# Editing an antibody Fv against a glutaredoxin domain-containing protein

Target, from Candidatus Omnitrophica bacterium 4484_70.2: MTNLKKDIYLKLMEEIILFSGEGCPACDEVKKHLKNPSRIKIVDVTKDEDYARLAFENDILAIPTVAIKTSDGIKKCELKFEGNTVKAKCGNKEIIL

Starting Fv: VH: QVQLQQSGAELVRPGTSVKVSCKASGYSFTVFYMEWIKQRPGQGLEWIGVIDPINGKTNYNEKFRVKATLTADKSSSTAYMQLSSLTSDDSAVYFCARGDFKYWGQGTLVTVSA VL: DIVMTQAAPSVPVTPGESVSISCRSSKSLLDSDGDNELFWFLQRPGQSPQVLIYRASNRASGVPDRFSGSGSGTAFTLRISRVEAEDVGVYYCMQNIQFPLTFGSGTRLEIK

Structure prediction before any mutation:
Amino acid sequence: MTNLKKDIYLKLMEEIILFSGEGCPACDEVKKHLKNPSRIKIVDVTKDEDYARLAFENDILAIPTVAIKTSDGIKKCELKFEGNTVKAKCGNKEIIL
Amino acid sequence: QVQLQQSGAELVRPGTSVKVSCKASGYSFTVFYMEWIKQRPGQGLEWIGVIDPINGKTNYNEKFRVKATLTADKSSSTAYMQLSSLTSDDSAVYFCARGDFKYWGQGTLVTVSA
Amino acid sequence: DIVMTQAAPSVPVTPGESVSISCRSSKSLLDSDGDNELFWFLQRPGQSPQVLIYRASNRASGVPDRFSGSGSGTAFTLRISRVEAEDVGVYYCMQNIQFPLTFGSGTRLEIK
């Protein structure tokens, strides 16, 4: 069984999460513009109670939202569209999704 | 208020298995990774592996890949480490630590005796 | 695996004096964000390890300011100013830049 598989490894134990759900046109728009979808853990908060609770506990109260999980925990990112590219700004770090 | 409470000392026979628990309280259990560390008596620290409690994904030090199995139970906020096919080399104190290493359990002494 | 070397197995110190503990890594600990992924821990007798410094130079919450970390890349130093009796124990460095995570062999601080 593959466990902490590093399919999109940028930094040790860093994981990019897109919180999404069914019936969310804005979520669908983000998904259409992902350059590297295999590098992103896409979760459905309407179906996954564990990730829904994780989102709520970290003040992620709307979808779509991108966050980064590291050894320091979870950090909420700001989503921005620039043309056909969607980016996440996570503190001082900017990531092309 | 953050606390990692480990299960008590174990005295076990070679060839058996043991399961050490690490109960987390005072923080959101699934937000942080959980690490496991071995310390033989009077010796240094050795990293065993890490688990992400929300999805059960792990990464092991290759030295322990067959020896140790890490699991987590979200409903009880408890991480577990099972050690199999025990030998005297497994006699040690075992620690759990939160993924940022700011909080450690008190340690669980495992003694493997013929 | 990244080898973490603490050349001094023990360091005697007189209370009130300052001491430095060295740690070297076999590979650069500088990550893509410009952070050095290096921890310092203290393990007092009979206790669990306690983090003192993370990312080479950041003092963990509740750690006295007489502890400071410095260094970059492959060479790191923990400095303890005005050593107190409670500082007795074993000091470990650890890297968190690649799997497996690895610790130094430890440096025992002894009051003479």

The site includes two target loops, Lys11 to Glu14 and Thr70 to Gly73, strand residues Glu15, Lys69 and Ile74, and a helical face from Asp50 to Asn58. Initially, heavy CDR-H1 and CDR-H2 reach both loops and the helix, while the light chain supplies salt bridges and covers target Leu12 and Met13.

Antibody residues are labelled heavy or light and numbered sequentially along each chain. All structures and outcomes come from comparing computed models, not from measurement. Each round edits the best design so far, called the parent sequence.

## Round 1: heavy p.Lys57Leu, light p.Phe99Tyr

Predicted affinity rises sharply with this pair. Heavy Lys57 in CDR-H2 sits near the like charge of target Lys41, whereas leucine rests against target Met13. In CDR-L3, light Tyr99 extends the phenylalanine's packing to target Tyr9 through Met13 and hydrogen bonds to the backbone at Leu10 and Met13. The pose shifts, and light Asp33 loses its salt bridge to target Lys11. Either edit could drive the gain, and both carry forward.

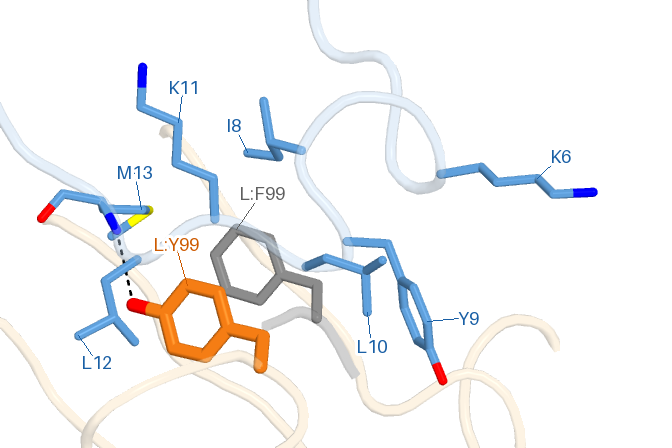
Light p.Phe99Tyr beside target Tyr9 to Met13, with the old side chain gray, the new orange and the target blue. Each close-up shows one of several predicted models, with close polar atoms joined by dashes; the text follows the consensus of the predictions, so the two can differ.

## Round 2: heavy p.Ser28Thr

This CDR-H1 edit leaves predicted affinity about level and is dropped. Both side chains carry a hydroxyl, and both hydrogen bond to target Glu57.

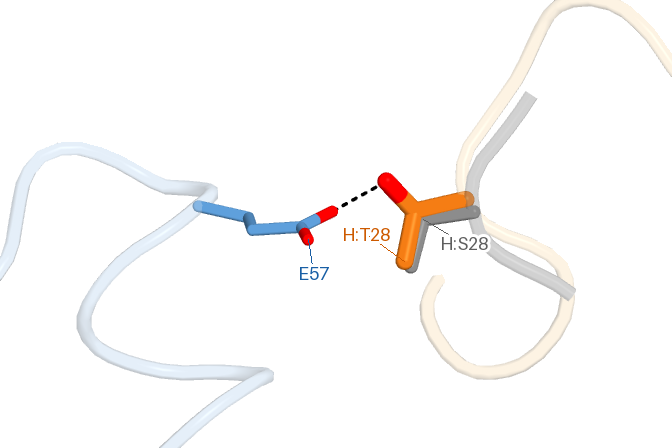
Heavy p.Ser28Thr beside target Glu57.

## Round 3: heavy p.Asn55Ser, light p.Leu101Phe

The variant roughly matches the parent sequence in silico, so neither edit stays. Heavy position 55 remains peripheral. Light Phe101 reaches target Met13, but heavy Tyr33 and Val50 lose that residue, with Tyr33 moving to target Leu12. The exchanges may cancel out.

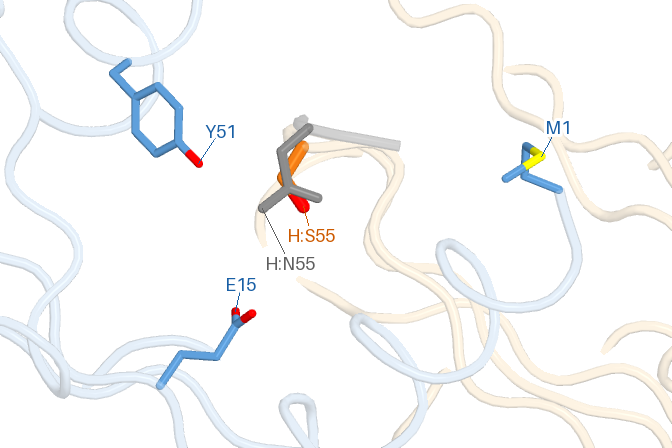
Heavy p.Asn55Ser with target Glu15 and Tyr51.

## Round 4: heavy p.Gly99Phe, light p.Tyr99Arg

This pair is predicted to bind far worse. No reliable pose emerges, but phenylalanine may crowd target Ser71, which the CDR-H3 glycine only grazes, and arginine may fit poorly where tyrosine covers target Leu12 and Met13.

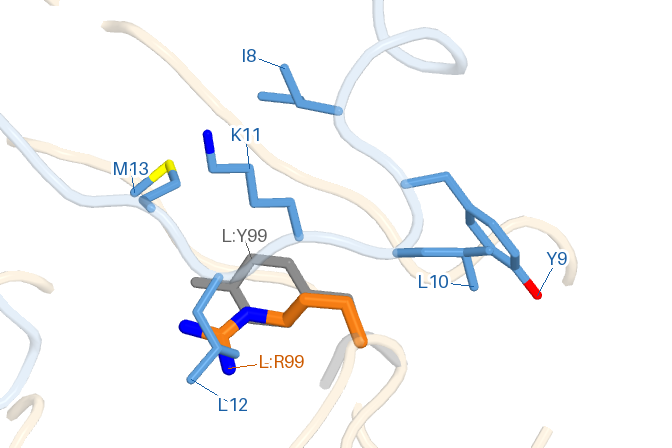
Light p.Tyr99Arg overlaid on the parent pose, with target Ile8 to Met13.

## Round 5: heavy p.Thr58Ile, light p.Tyr99Leu

These edits are expected to reduce affinity greatly. Light Leu99 merely brushes target Tyr9, giving up the tyrosine's packing and hydrogen bonds. The pose shifts, and heavy positions 57 and 58 lose contact with target Met13. The missing tyrosine is a plausible cause, though not isolated.

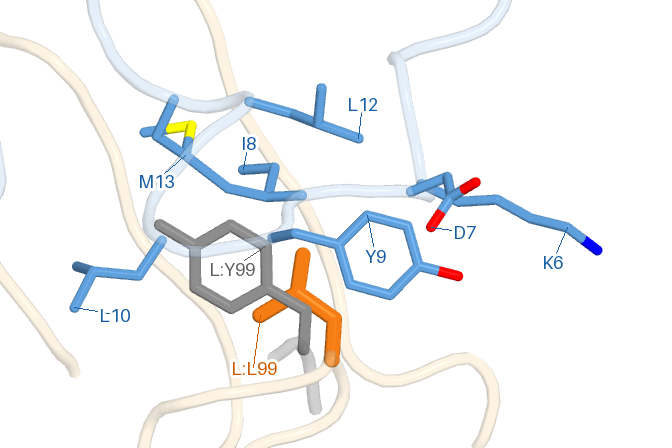
Light p.Tyr99Leu with target Tyr9, Leu12 and Met13.

## Round 6: heavy p.Ser28Ile, heavy p.Asp52Lys

Predicted affinity falls steeply, and the binding mode becomes uncertain. Isoleucine lacks a hydroxyl for target Glu57. Lysine replaces the salt bridge to target Lys69 with likely repulsion, even though it removes an acid near target Glu15.

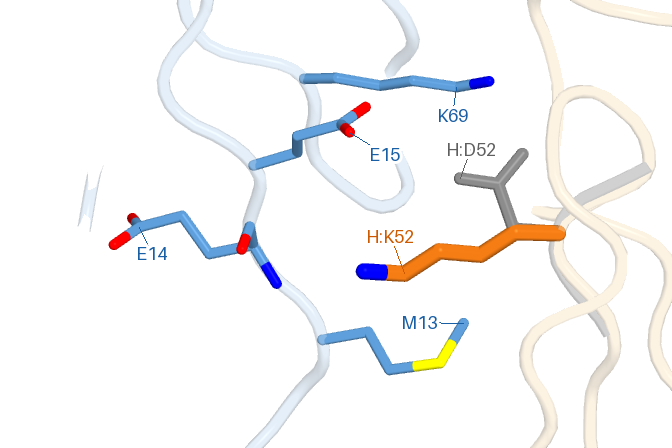
Heavy p.Asp52Lys overlaid on the parent pose, with target Glu15 and Lys69.

## Round 7: heavy p.Asp100Pro, light p.Arg55Gly

The result is expected to be a much weaker binder and has no dependable pose. Proline may disrupt the backbone hydrogen bond between CDR-H3 and target Ser71, while glycine cannot replace the CDR-L2 arginine's salt bridge to target Asp72.

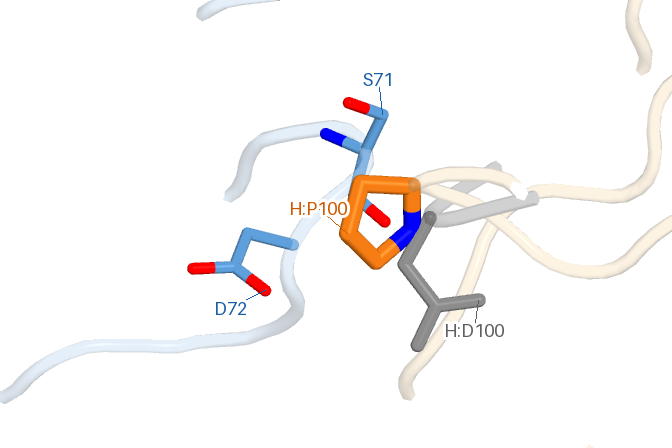
Heavy p.Asp100Pro with target Ser71 and Asp72.

## Round 8: heavy p.Ile54Pro, heavy p.Thr58Leu

This CDR-H2 pair underperforms badly in silico. Heavy Ile54 normally lies against target Asp50, Tyr51 and Leu54, while heavy Thr58 hardly reaches the target. Proline may sacrifice that helix contact or bend the loop, but the model is too uncertain to show it.

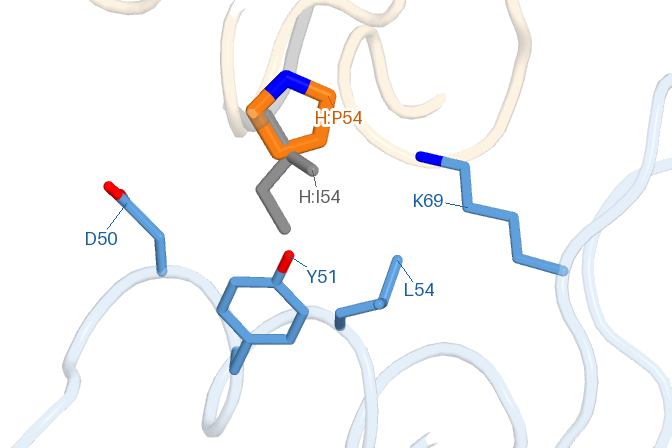
Heavy p.Ile54Pro overlaid on the parent pose, with target Asp50, Tyr51 and Leu54.

## Round 9: heavy p.Tyr33Trp

With this edit alone, the Fv is predicted to bind far worse. The CDR-H1 tyrosine nestles among target Met13, Lys69, Thr70 and Ser71, hydrogen bonding to the backbones of the first two. Tryptophan is larger and lacks the hydroxyl, which may explain why no convincing complex forms.

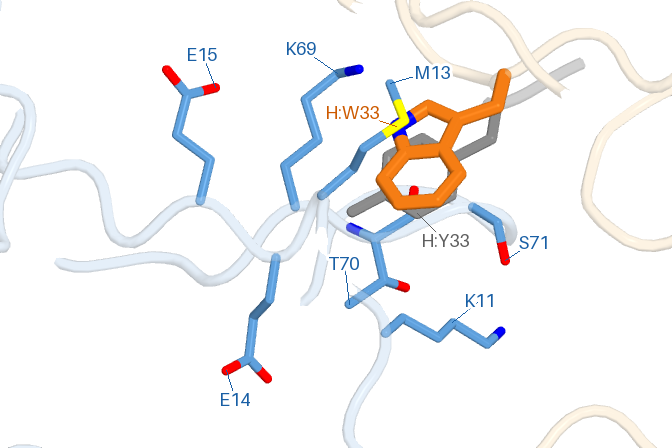
Heavy p.Tyr33Trp with target Met13 and Lys69 to Ser71.

## Round 10: heavy p.Leu57Ser, light p.Tyr99Ile

A large fall in predicted affinity follows. Heavy Ser57 loses target Met13, and light Ile99 retains only target Tyr9. The shifted pose adds contacts elsewhere with target Tyr9 and Leu10, apparently too little to compensate.

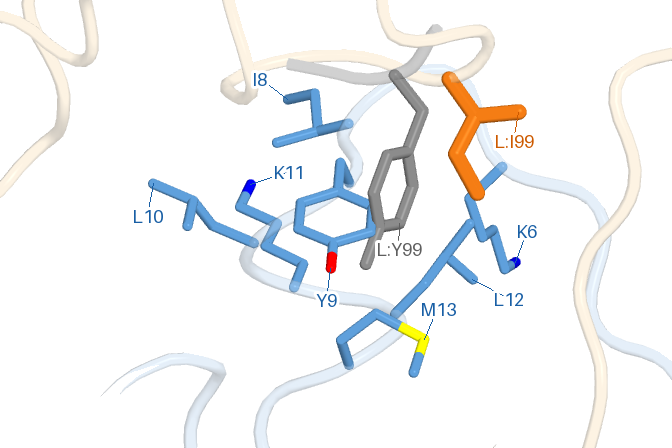
Light p.Tyr99Ile with target Tyr9 to Met13.

## Round 11: light p.Glu37Tyr, light p.Gln98Glu

This pair outperforms the parent sequence in silico, and both edits carry forward. The contacts do not explain why. Light position 37 has no stable target partner before or after, light position 98 still skims target Leu10 and Leu12, and heavy Leu57 loosens from target Met13.

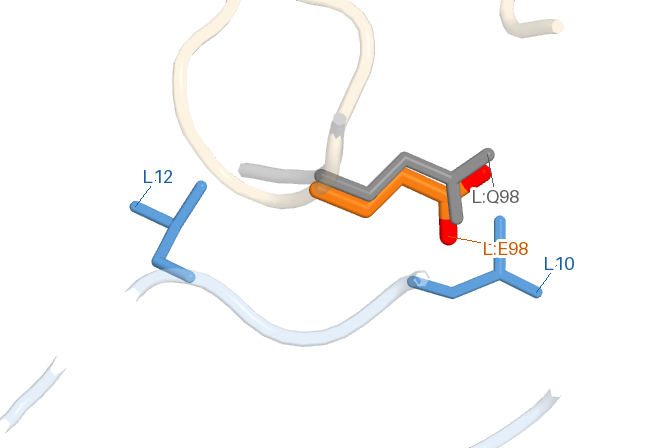
Light p.Gln98Glu with target Leu10 and Leu12.

## Round 12: light p.Ile97Arg

Predicted binding is essentially unchanged, and the edit is dropped. Either CDR-L3 side chain scarcely reaches target Leu12, which probably explains the tolerance.

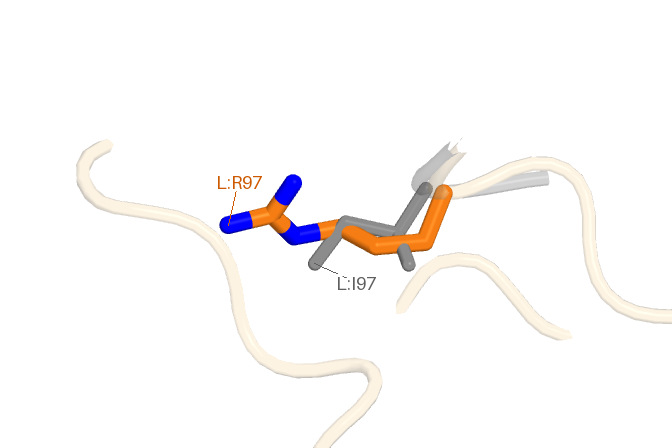
Light p.Ile97Arg, with no target residue near enough to draw.

## Round 13: heavy p.Gly99Ser

Serine is expected to leave affinity about the same. It adds packing and a hydrogen bond to the backbone of target Ser71, but the extra contact brings no clear benefit, so glycine stays.

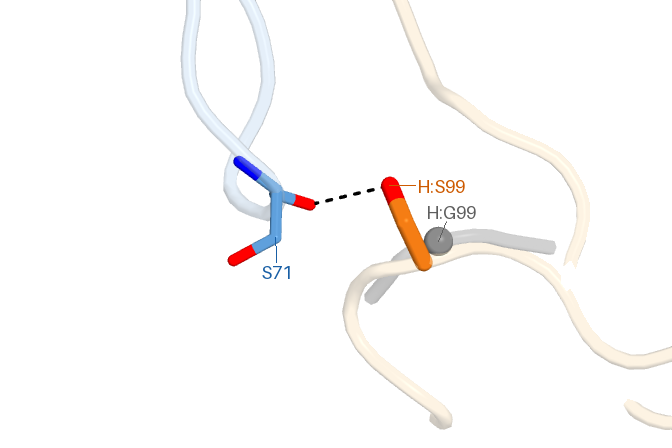
Heavy p.Gly99Ser beside target Ser71.

## Round 14: heavy p.Val31Thr

This edit is expected to enhance affinity and joins the parent sequence. Where the CDR-H1 valine leans on target Leu54, threonine hydrogen bonds to target Asn58 and sits against Gly73 and Ile74. A similar shape with a hydroxyl seems to suit this partly polar spot.

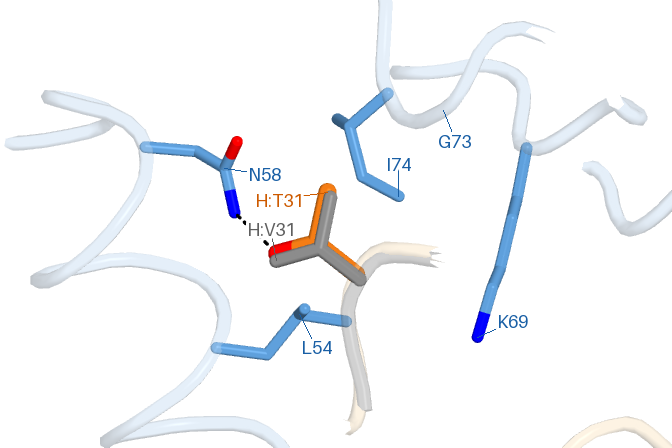
Heavy p.Val31Thr with target Leu54, Asn58, Gly73 and Ile74.

## Round 15: heavy p.Gly99Asn

Asparagine is predicted to bind far worse, with no trustworthy pose. Space beside target Ser71 is probably limited, which fits both the tolerated serine and the loss with the earlier phenylalanine pair.

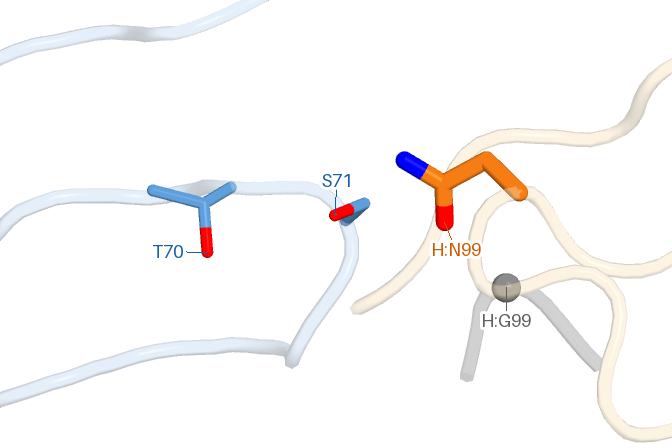
Heavy p.Gly99Asn with target Thr70 and Ser71.

## Round 16: heavy p.Phe32Ser

Predicted affinity drops sharply, and the complex is left unresolved. The CDR-H1 phenylalanine covers target Asp72 and Gly73, a surface that a small, polar serine probably cannot span.

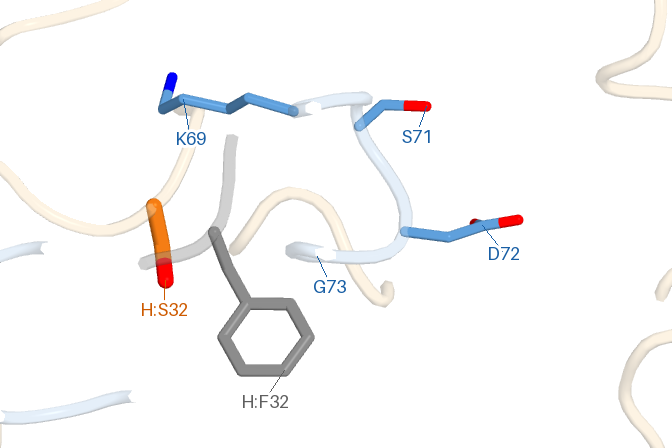
Heavy p.Phe32Ser with target Asp72 and Gly73.

## Round 17: heavy p.Ser28Trp, heavy p.Leu57Ile

The pair strongly underperforms in silico and cannot be placed reliably. Tryptophan removes the hydroxyl beside target Glu57 and adds bulk. Heavy Leu57 by now only grazes target Met13, though isoleucine's branching could also matter.

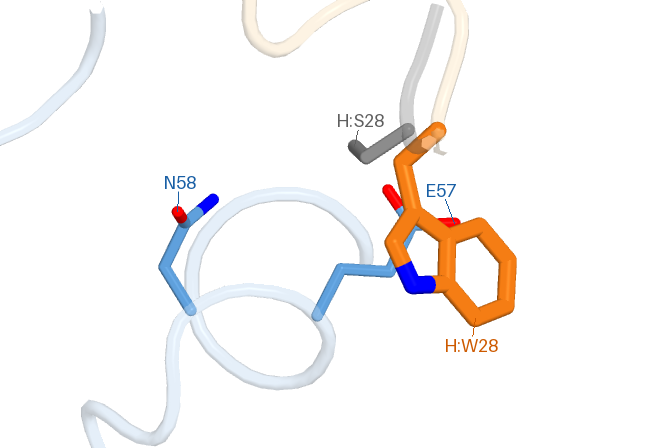
Heavy p.Ser28Trp overlaid on the parent pose, with target Glu57 and Asn58.

## Round 18: heavy p.Ile54Ser, light p.Tyr99Glu

A far weaker binder is expected from these edits. The pose is uncertain, but serine likely forfeits packing on the target helix, while glutamate puts a charge where tyrosine covers target Leu12 and Met13.

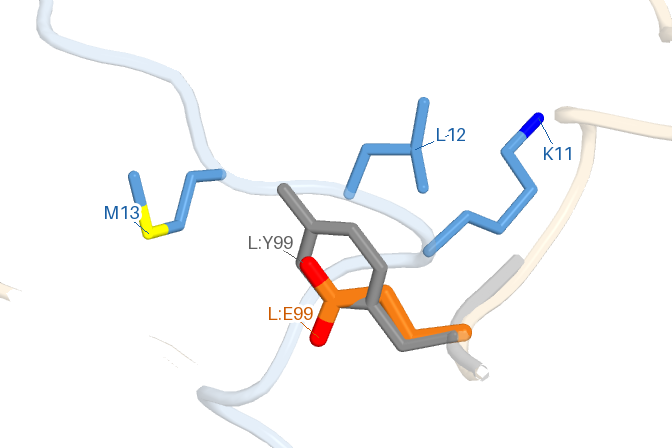
Light p.Tyr99Glu overlaid on the parent pose, with target Lys11 to Met13.

## The final design and what the target wants

The best design comes from round 14 and is predicted to bind far better than the start. It combines heavy p.Val31Thr and p.Lys57Leu with light p.Glu37Tyr, p.Gln98Glu and p.Phe99Tyr.

Final Fv: VH: QVQLQQSGAELVRPGTSVKVSCKASGYSFTTFYMEWIKQRPGQGLEWIGVIDPINGLTNYNEKFRVKATLTADKSSSTAYMQLSSLTSDDSAVYFCARGDFKYWGQGTLVTVSA VL: DIVMTQAAPSVPVTPGESVSISCRSSKSLLDSDGDNYLFWFLQRPGQSPQVLIYRASNRASGVPDRFSGSGSGTAFTLRISRVEAEDVGVYYCMQNIEYPLTFGSGTRLEIK

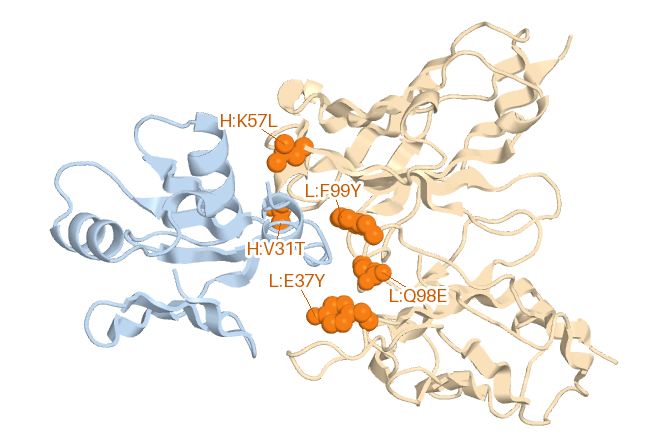
The final complex, with the target pale blue, the binder pale orange and side chains that differ from the start as orange spheres.

The clearest preferences lie on the heavy chain, where single edits isolate them. The predictions favor heavy Thr31 to hydrogen bond with target Asn58, an aromatic heavy Phe32 over target Asp72 and Gly73, and heavy Tyr33 bridging target Met13 and Lys69. Heavy position 28 accepts serine or threonine, and heavy position 99 glycine or serine.

Paired edits give less direct support for light Tyr99 along the target's Met13 loop, a hydrophobic heavy Ile54 on the helix, and leucine over lysine at heavy position 57. They also favor keeping the salt bridges from heavy Asp52 to target Lys69 and from light Arg55 to target Asp72, plus the backbone bond from heavy Asp100 to target Ser71. Light Tyr37 and Glu98 are favored as a pair for unclear reasons, although Glu98 rests against target Lys11 in the final model.

The predictions argue against extra bulk at heavy positions 33 and 99 and, more tentatively, against prolines in the contacting loops, broken salt bridges to target Lys69 or Asp72, and aliphatic or charged replacements for light Tyr99.